# Side-chain replacements in a minibinder against a TLDc domain

The binder covers a surface of strands and loops on a TLDc domain-containing protein from Rhizophagus irregularis. This surface combines aromatic and aliphatic side chains with several lysines, asparagines and an arginine.

Target sequence: MGSCPKSFYFKRYHKMEQGGYYNYRENSSWINSINLVEFYIAPNRKPNIVEIQSPRIPKHICDYDSILIKNHHFAVFASWIDKKNNLHYYVNIPYNFNLLYRASRDGNTPAAFHAKCDNKGPTIVIVKISNSKKIVGGYNPLKWNSSNKVESTKDSYIYLFTDGTDTKSAKVSYSNGDQNSIRNLAAYGPGFGGGTDLLCWSNGSWLRNSALSYPKIDGIPEKFFNVDDYEVYQVIKK

Starting binder, 72 residues forming two helices: SKEAINDELARLARIVLRPEDAISAVDDVDASGSSSSGLSRGGRKALKKRLRRMIAATERRMNRLFAEKRAM

The predicted pose of the binder on its target:
């Protein structure tokens, strides 16, 4: 006992076919600066900052201010951070989640993402895919920065809720620990994996090229896809 | 078709991302103060300039394709 017949785990890594992004054999030309067309920015719908006072909060009010998902999704994220099954935490979640960035609030640009999210420790990224109920995203246990470097970790993951209105359709894929687990790219938003496994392109479109650093999750749109919004939460252990 | 444009955009994205990593590696050598294996400071500067040109040209093509896809 003790070894699973986990050719399931081996099969996941068998799907990481060699599509090597870092194999430069292309004839090339180059660039002096990045010139990007910003062709979609979420409407700037800022609330009036004059607010009516909230009632005094009782203990255990943990109301995450997401417009994309519900509190039960954060319990699932916490379970996955600790590498447990989806239902491990239901109450007494051992993490706080603080909203750092929302593209529709803060501007759907790489500069806005980095201004809010760089050097804030571990984060969870939450992406609502357009014209679907799907929520996709990832957990970076390190920190975002603008170094244009990659970092290795086995503790990052990408995930999918095929139906983001609840947590029943949850799927998670943990990094294999290769050097491209996290991509810190100043001209882009959040980046995961060398395939590219998941990346916010400079224009706000999202890219899923191939599963390389993270075993494949069926249901994530391939290539470039549009999103309605995305959010980034700081993860702080209690 | 939108599908064919999306396929080409994904291919071009691979071409953009590789040179960005190469420029970062050259910047690491410059920051450390050590010579790279076989390249002078001027050679490293010229390499970065060439890589930036390739990225710009590729991104211009991608921007045209994004616009074309949007217009469909």
């Amino acid at each position: 006992m003790g070894s699973c017949p986990k050719s399931f785990y081996f099969k996941r890594y068998h799907k990481m076919e060699q599509g090597g992004y870092y194999n430069y054999r292309e004839n090339s030309s180059w660039i002096n600066s990045i010139n990007l067309v910003e062709f979609y920015i979420a409407p700037n719908r800022k609330p009036n900052i004059v607010e009516i006072q909230s009632p005094r909060i009782p203990k255990h009010i943990c109301d995450y201010d997401s417009i994309l998902i519900k509190n039960h999704h954060f319990a699932v994220f916490a379970s996955w951070i600790d590498k447990k099954n989806n239902l491990h935490y239901y109450v007494n979640i051992p993490y706080n989640f603080n909203l750092l960035y929302r593209a529709s609030r803060d501007g759907n640009t790489p500069a806005a993402f980095h201004a809010k999210c760089d050097n804030k420790g571990p984060t969870i990224v939450i992406v609502k895919i357009s014209n679907s109920k799907k929520i996709v995203g990832g957990y970076n246990p390190l920190k975002w920065n603008s170094s244009n470097k990659v970092e290795s970790t086995k503790d990052s993951y990408i995930y999918l809720f095929t139906d983001g209105t609840d947590t029943k359709s949850a799927k998670v894929s943990y990094s294999n620990g290769d050097q491209n687990s996290i991509r810190n790219l100043a001209a882009y938003g959040p980046g995961f994996g060398g395939g590219t496994d998941l990346l916010c392109w400079s224009n706000g479109s999202w890219l899923r090229n191939s599963a390389l650093s993270y075993p494949k999750i069926d249901g994530i749109p391939e290539k470039f896809f549009n999103v309605d919004d995305y959010e980034v939460y700081q993860v702080i252990k209690k | 078709s939108k599908e064919a444009i999306n396929d080409e955009l994904a291919r071009l994205a691979r071409i953009v991302l590789r040179p960005e990593d190469a420029i970062s590696a050259v910047d690491d050598v410059d920051a450390s103060g050590s010579s790279s294996s076989g390249l002078s400071r001027g050679g490293r500067k010229a390499l970065k300039k060439r890589l930036r040109r390739m990225i710009a040209a590729t991104e211009r093509r991608m921007n045209r394709l994004f616009a074309e896809k949007r217009a469909m």

All structures and binding outcomes are computed predictions, with no affinity measurements behind them. Each step modifies the template, the best design so far. Replaced residues belong to the binder, and the partners they touch belong to the target.

## Around the target's Trp201 and Phe224

Step 1 makes Phe66Gln in helix 2, where the phenyl ring rests against Trp201, Asn203 and Phe224. In brief, predicted binding is far worse. The binder shifts, and glutamine offers only a hydrogen bond to Asn203, probably a poor exchange for covering two aromatic side chains.

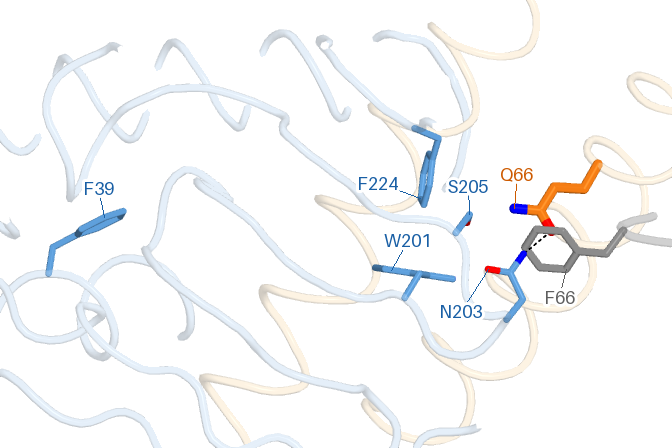
Phe66Gln near target Trp201, Asn203 and Phe224, with the old side chain gray, the new one orange and target residues blue. Here and below, any dashes link polar atoms that lie close in one sampled model; the text follows the consensus of the predictions, so the two can differ.

Step 2 makes Lys49Arg at a helix 2 position without a stable partner. Should it be adopted, the target is expected to be held about as tightly. The pose moves, but arginine preserves the charge and likewise finds no partner.

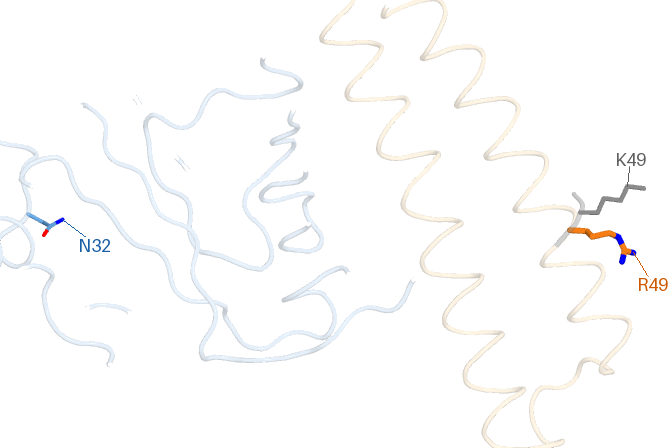
Lys49Arg with target Asn32.

Step 3 combines Leu9Asn, Ala13Pro and Ile15Thr in helix 1. Leu9 touches Phe224, Ala13 lies against Trp201 and Phe224, and Ile15 has no lasting contact. The prediction: a much worse binder. No reliable bound arrangement emerges. Proline may distort the helix, and asparagine removes a nonpolar contact, but their effects cannot be separated.

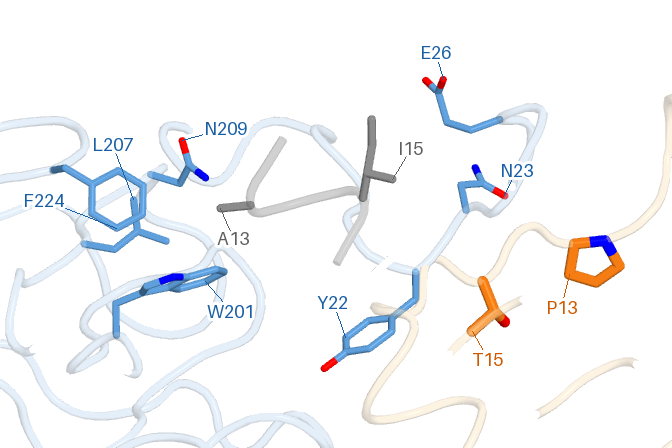
Ala13Pro and Ile15Thr laid onto the template's pose, near target Trp201 and Phe224.

## The Leu199 and Tyr188 side of the site

Step 4 introduces Leu17Ile, Arg52Tyr and Asn63Phe. Leu17 meets Leu199 and Trp201, while the other two make no regular contact. If these replacements were made, binding would probably be little changed. In a shifted pose, Ile17 meets Thr196 and Trp201, and binder Glu59 gains a salt bridge to target Arg12. Neither new aromatic ring engages the target.

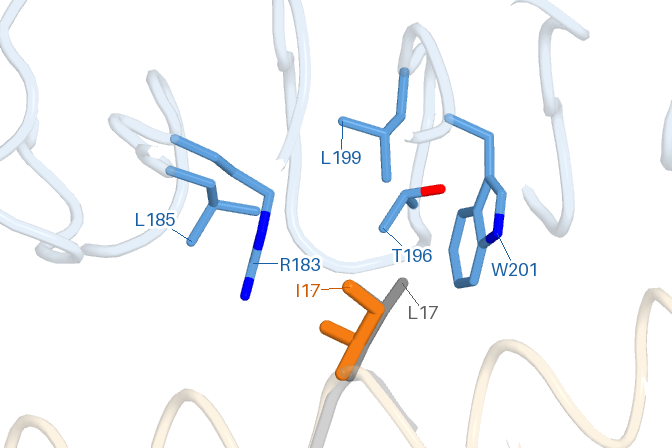
Leu17Ile near target Thr196, Leu199 and Trp201, with the old binder laid onto the new pose.

Step 5 brings Ala57Asp, Glu59Met and Met62Ala into helix 2. Ala57 has no partner, Glu59 hydrogen-bonds to Tyr188, and Met62 covers Trp201 and Phe224. The set appears to have little effect on computed binding. The binder moves, and neither Asp57 nor Ala62 holds a contact. Met59 reaches Trp201, perhaps compensating for the lost methionine.

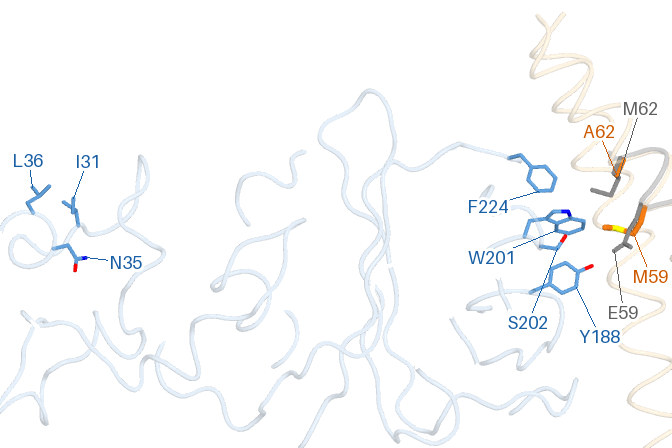
Glu59Met and Met62Ala near target Tyr188, Trp201 and Phe224.

Step 6 makes Leu17Ile alone, at the helix 1 position touching Leu199 and Trp201. It renders the binder stickier in the model, and this design becomes the template. Ile17 settles against Thr196 and Trp201 as the pose adjusts, and binder Arg14 gains a hydrogen bond to target Asn209. Branching nearer the backbone may fit this surface better. The accompanying replacements in step 4 may have masked the benefit, though their contacts do not show how.

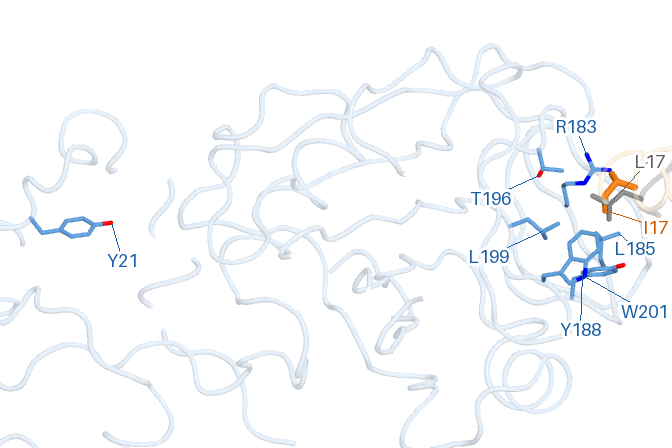
Leu17Ile near target Thr196, Leu199 and Trp201.

## Contacts along both helices

Step 7 combines Asn6Ala, Leu9Asn and Ala13Gly. All three original residues touch Phe224; Asn6 also hydrogen-bonds to its backbone, and Ala13 meets Trp201. The predicted verdict is far worse, with no dependable placement on the target. Stripping several contacts from Phe224 is a plausible cause, and glycine may also loosen the helix.

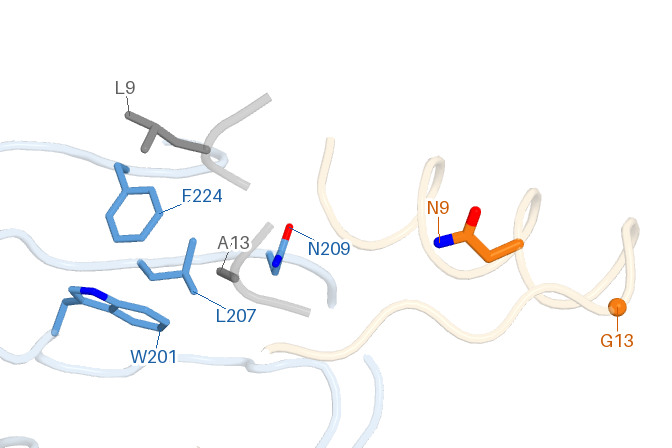
Ala13Gly and Leu9Asn laid onto the template's pose, near target Trp201 and Phe224.

Step 8 makes Ile17Leu, Glu20Tyr and Phe66Tyr. Ile17 contacts Thr196 and Trp201, Glu20 grazes Tyr188, and Phe66 meets Trp201, Asn203 and Phe224. Should these be adopted, the target is predicted to be held much more weakly. In the displaced binder, Tyr20 lies against Leu185 and Tyr188, but Leu17 only brushes its neighbours and Tyr66 loses Trp201. Poorer coverage of that tryptophan may explain the drop.

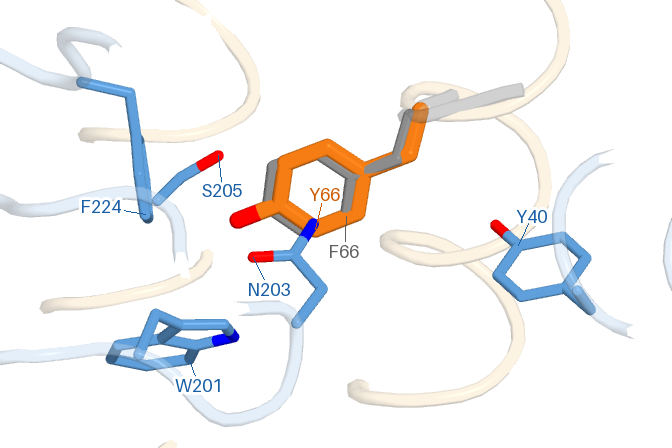
Phe66Tyr near target Trp201, Asn203 and Phe224, with the old binder laid onto the new pose.

Step 9 makes Asn63Asp at a helix 2 position that does not engage the target. The forecast: essentially no change in binding. Aspartate also lacks a partner, so its charge probably matters little.

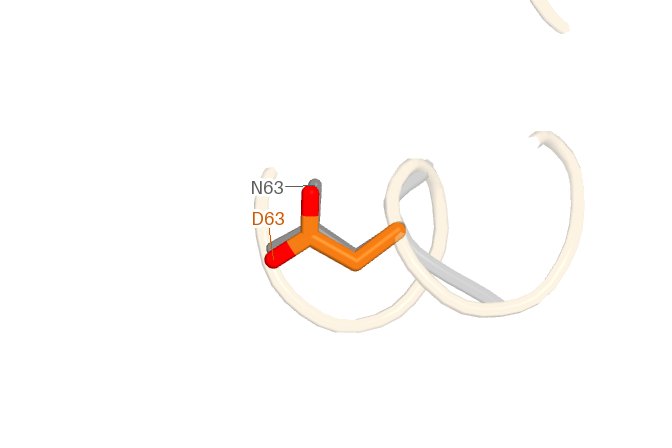
Asn63Asp, with no target residue close enough to draw.

Step 10 joins Asp7Arg, Val16Ile and Phe66Tyr. Asp7 forms a salt bridge with Lys223, Val16 touches Trp201, and Phe66 spans Trp201, Asn203 and Phe224. If these were made, binding would probably be severely compromised. The model finds no convincing pose. Arginine could repel Lys223, while the two larger side chains could crowd Trp201.

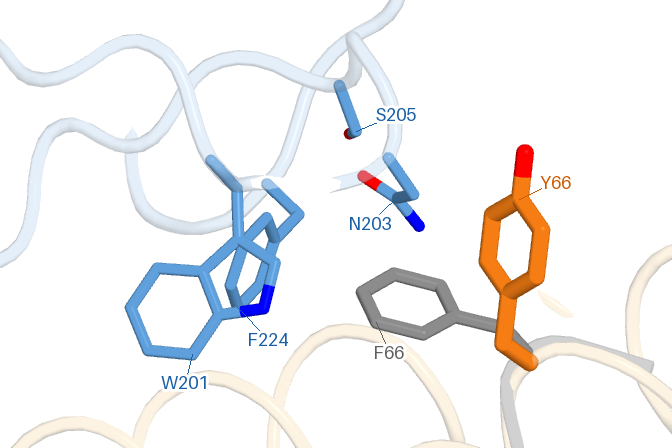
Phe66Tyr laid onto the template's pose, near target Trp201, Asn203 and Phe224.

Step 11 combines Asp7Ser, Glu59Arg and Phe66Tyr, altering the Lys223 salt bridge, the Tyr188 hydrogen bond and the same aromatic contact. The combination appears to impair predicted binding. Ser7 hydrogen-bonds to Lys223 and Arg59 to Tyr188. As the pose shifts, binder Glu20 also bonds to Tyr188, but binder Arg14 loses its bond to Asn209. Tyr66 retains only Asn203, suggesting that its hydroxyl draws the ring away from the aromatic pair, although Phe66Tyr is never tested alone.

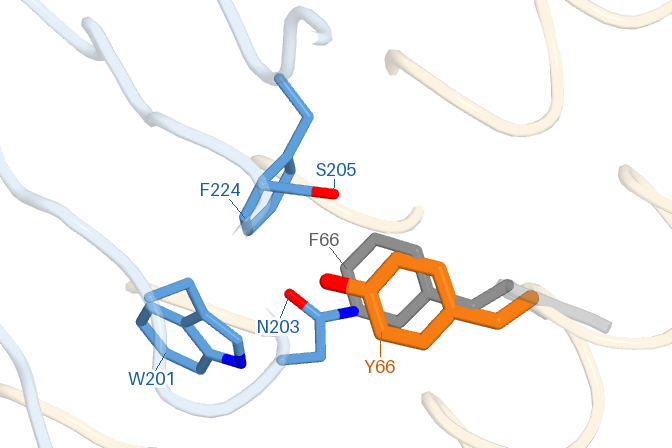
Phe66Tyr near target Trp201, Asn203 and Phe224.

## The interface rim and the binder loop

Step 12 makes Pro19Asn, Ser24Ala and Lys69Met. Pro19 has no partner, Ser24 hydrogen-bonds to the Asn148 backbone, and Lys69 skims Phe224. Together they render the modelled binder stickier and are carried into the template. Asn19 and Met69 make no persistent contact, and Ala24 only brushes Asn148 and Lys149, but binder Ile17 now also reaches Leu199. Removing proline and adding alanine may steady helix 1, though no single replacement can be credited.

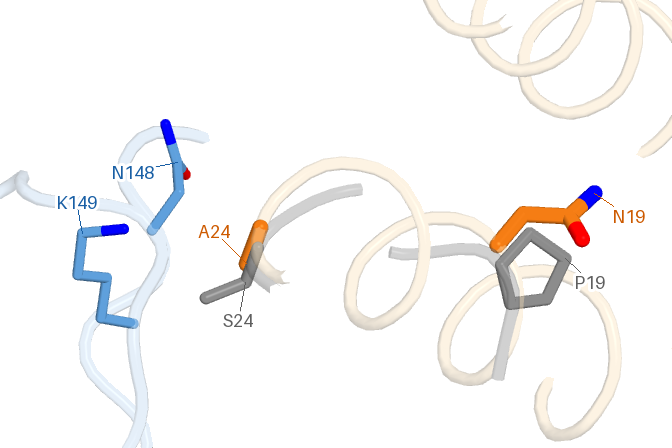
Ser24Ala and Pro19Asn with target Asn148 and Lys149.

Step 13 introduces Ser35Thr in the loop and Ala57Ser and Glu59Gln in helix 2. Only Glu59 has a partner, Tyr188. In a word, the prediction is neutral. Gln59 keeps the hydrogen bond, which seemingly needs no charge, and binder Glu20 adds another to Tyr188.

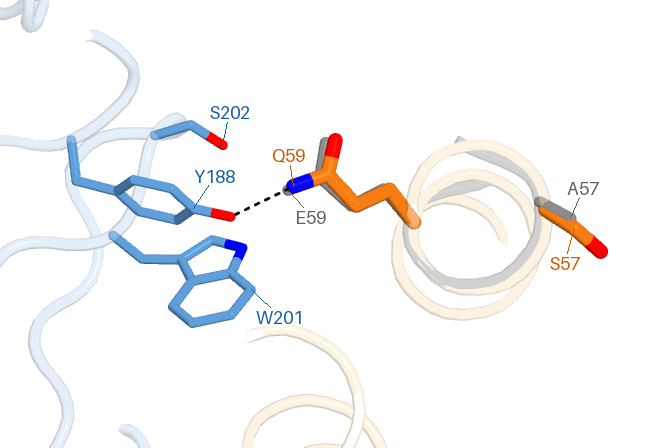
Glu59Gln and Ala57Ser near target Tyr188 and Trp201.

Step 14 makes Glu20Tyr alone, where glutamate lightly touches Leu185 and Tyr188. Should it be adopted, the target is expected to be held about equally tightly. Tyrosine lies against Asn148, Leu185 and Tyr188, so added contact need not help. This also suggests that the other replacements drive the loss in step 8.

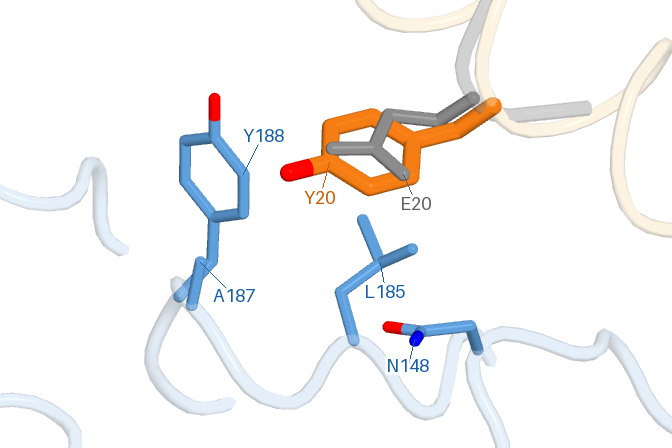
Glu20Tyr near target Asn148, Leu185 and Tyr188.

Step 15 makes Ser34Asp at a loop position with no target contact. The prediction: no appreciable change in binding. Aspartate likewise stays clear of the target.

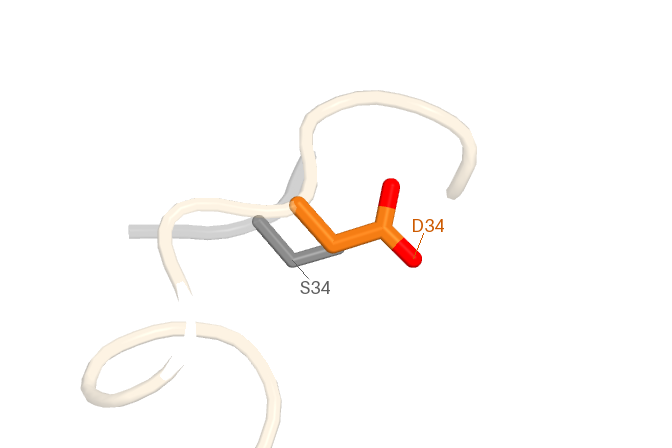
Ser34Asp, with no target residue near enough to show.

## The interface as a whole

The best design comes from step 12 and carries Leu17Ile, Pro19Asn, Ser24Ala and Lys69Met. It has a confidently modelled interface and is predicted to bind better than the start.

Final sequence: SKEAINDELARLARIVIRNEDAIAAVDDVDASGSSSSGLSRGGRKALKKRLRRMIAATERRMNRLFAEMRAM

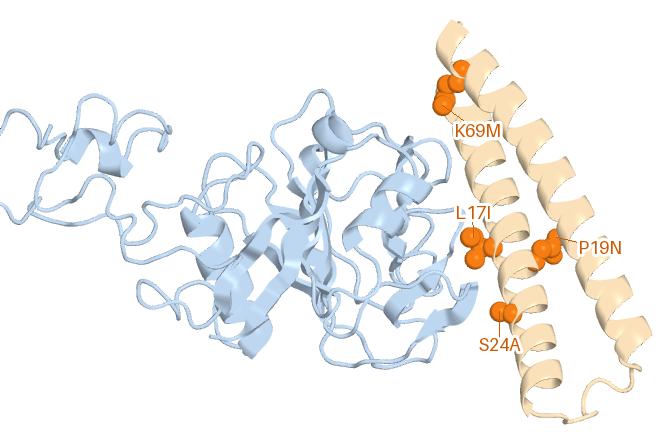
The final complex, with the target pale blue, the binder pale orange and side chains differing from the start as orange spheres.

The predictions favor nonpolar coverage of target Trp201 and Phe224. On the binder, this means phenylalanine at 66, isoleucine at 17, and retention of Leu9, Ala13 and Val16. Met62 contributes, but can be given up when methionine occupies 59. Around this core, the favored design pairs binder Asp7, Asp21 and Asp28 with target Lys223, Arg183 and Lys149, respectively, although the last two pairs are untested. Binder Asn6 and Arg14 add hydrogen bonds, while positions 20 and 59 tolerate alternatives.

The predictions disfavor glutamine at 66. On the evidence of combined replacements only, they also disfavor tyrosine there, asparagine at 9, proline or glycine at 13, and loss of the negative charge at 7.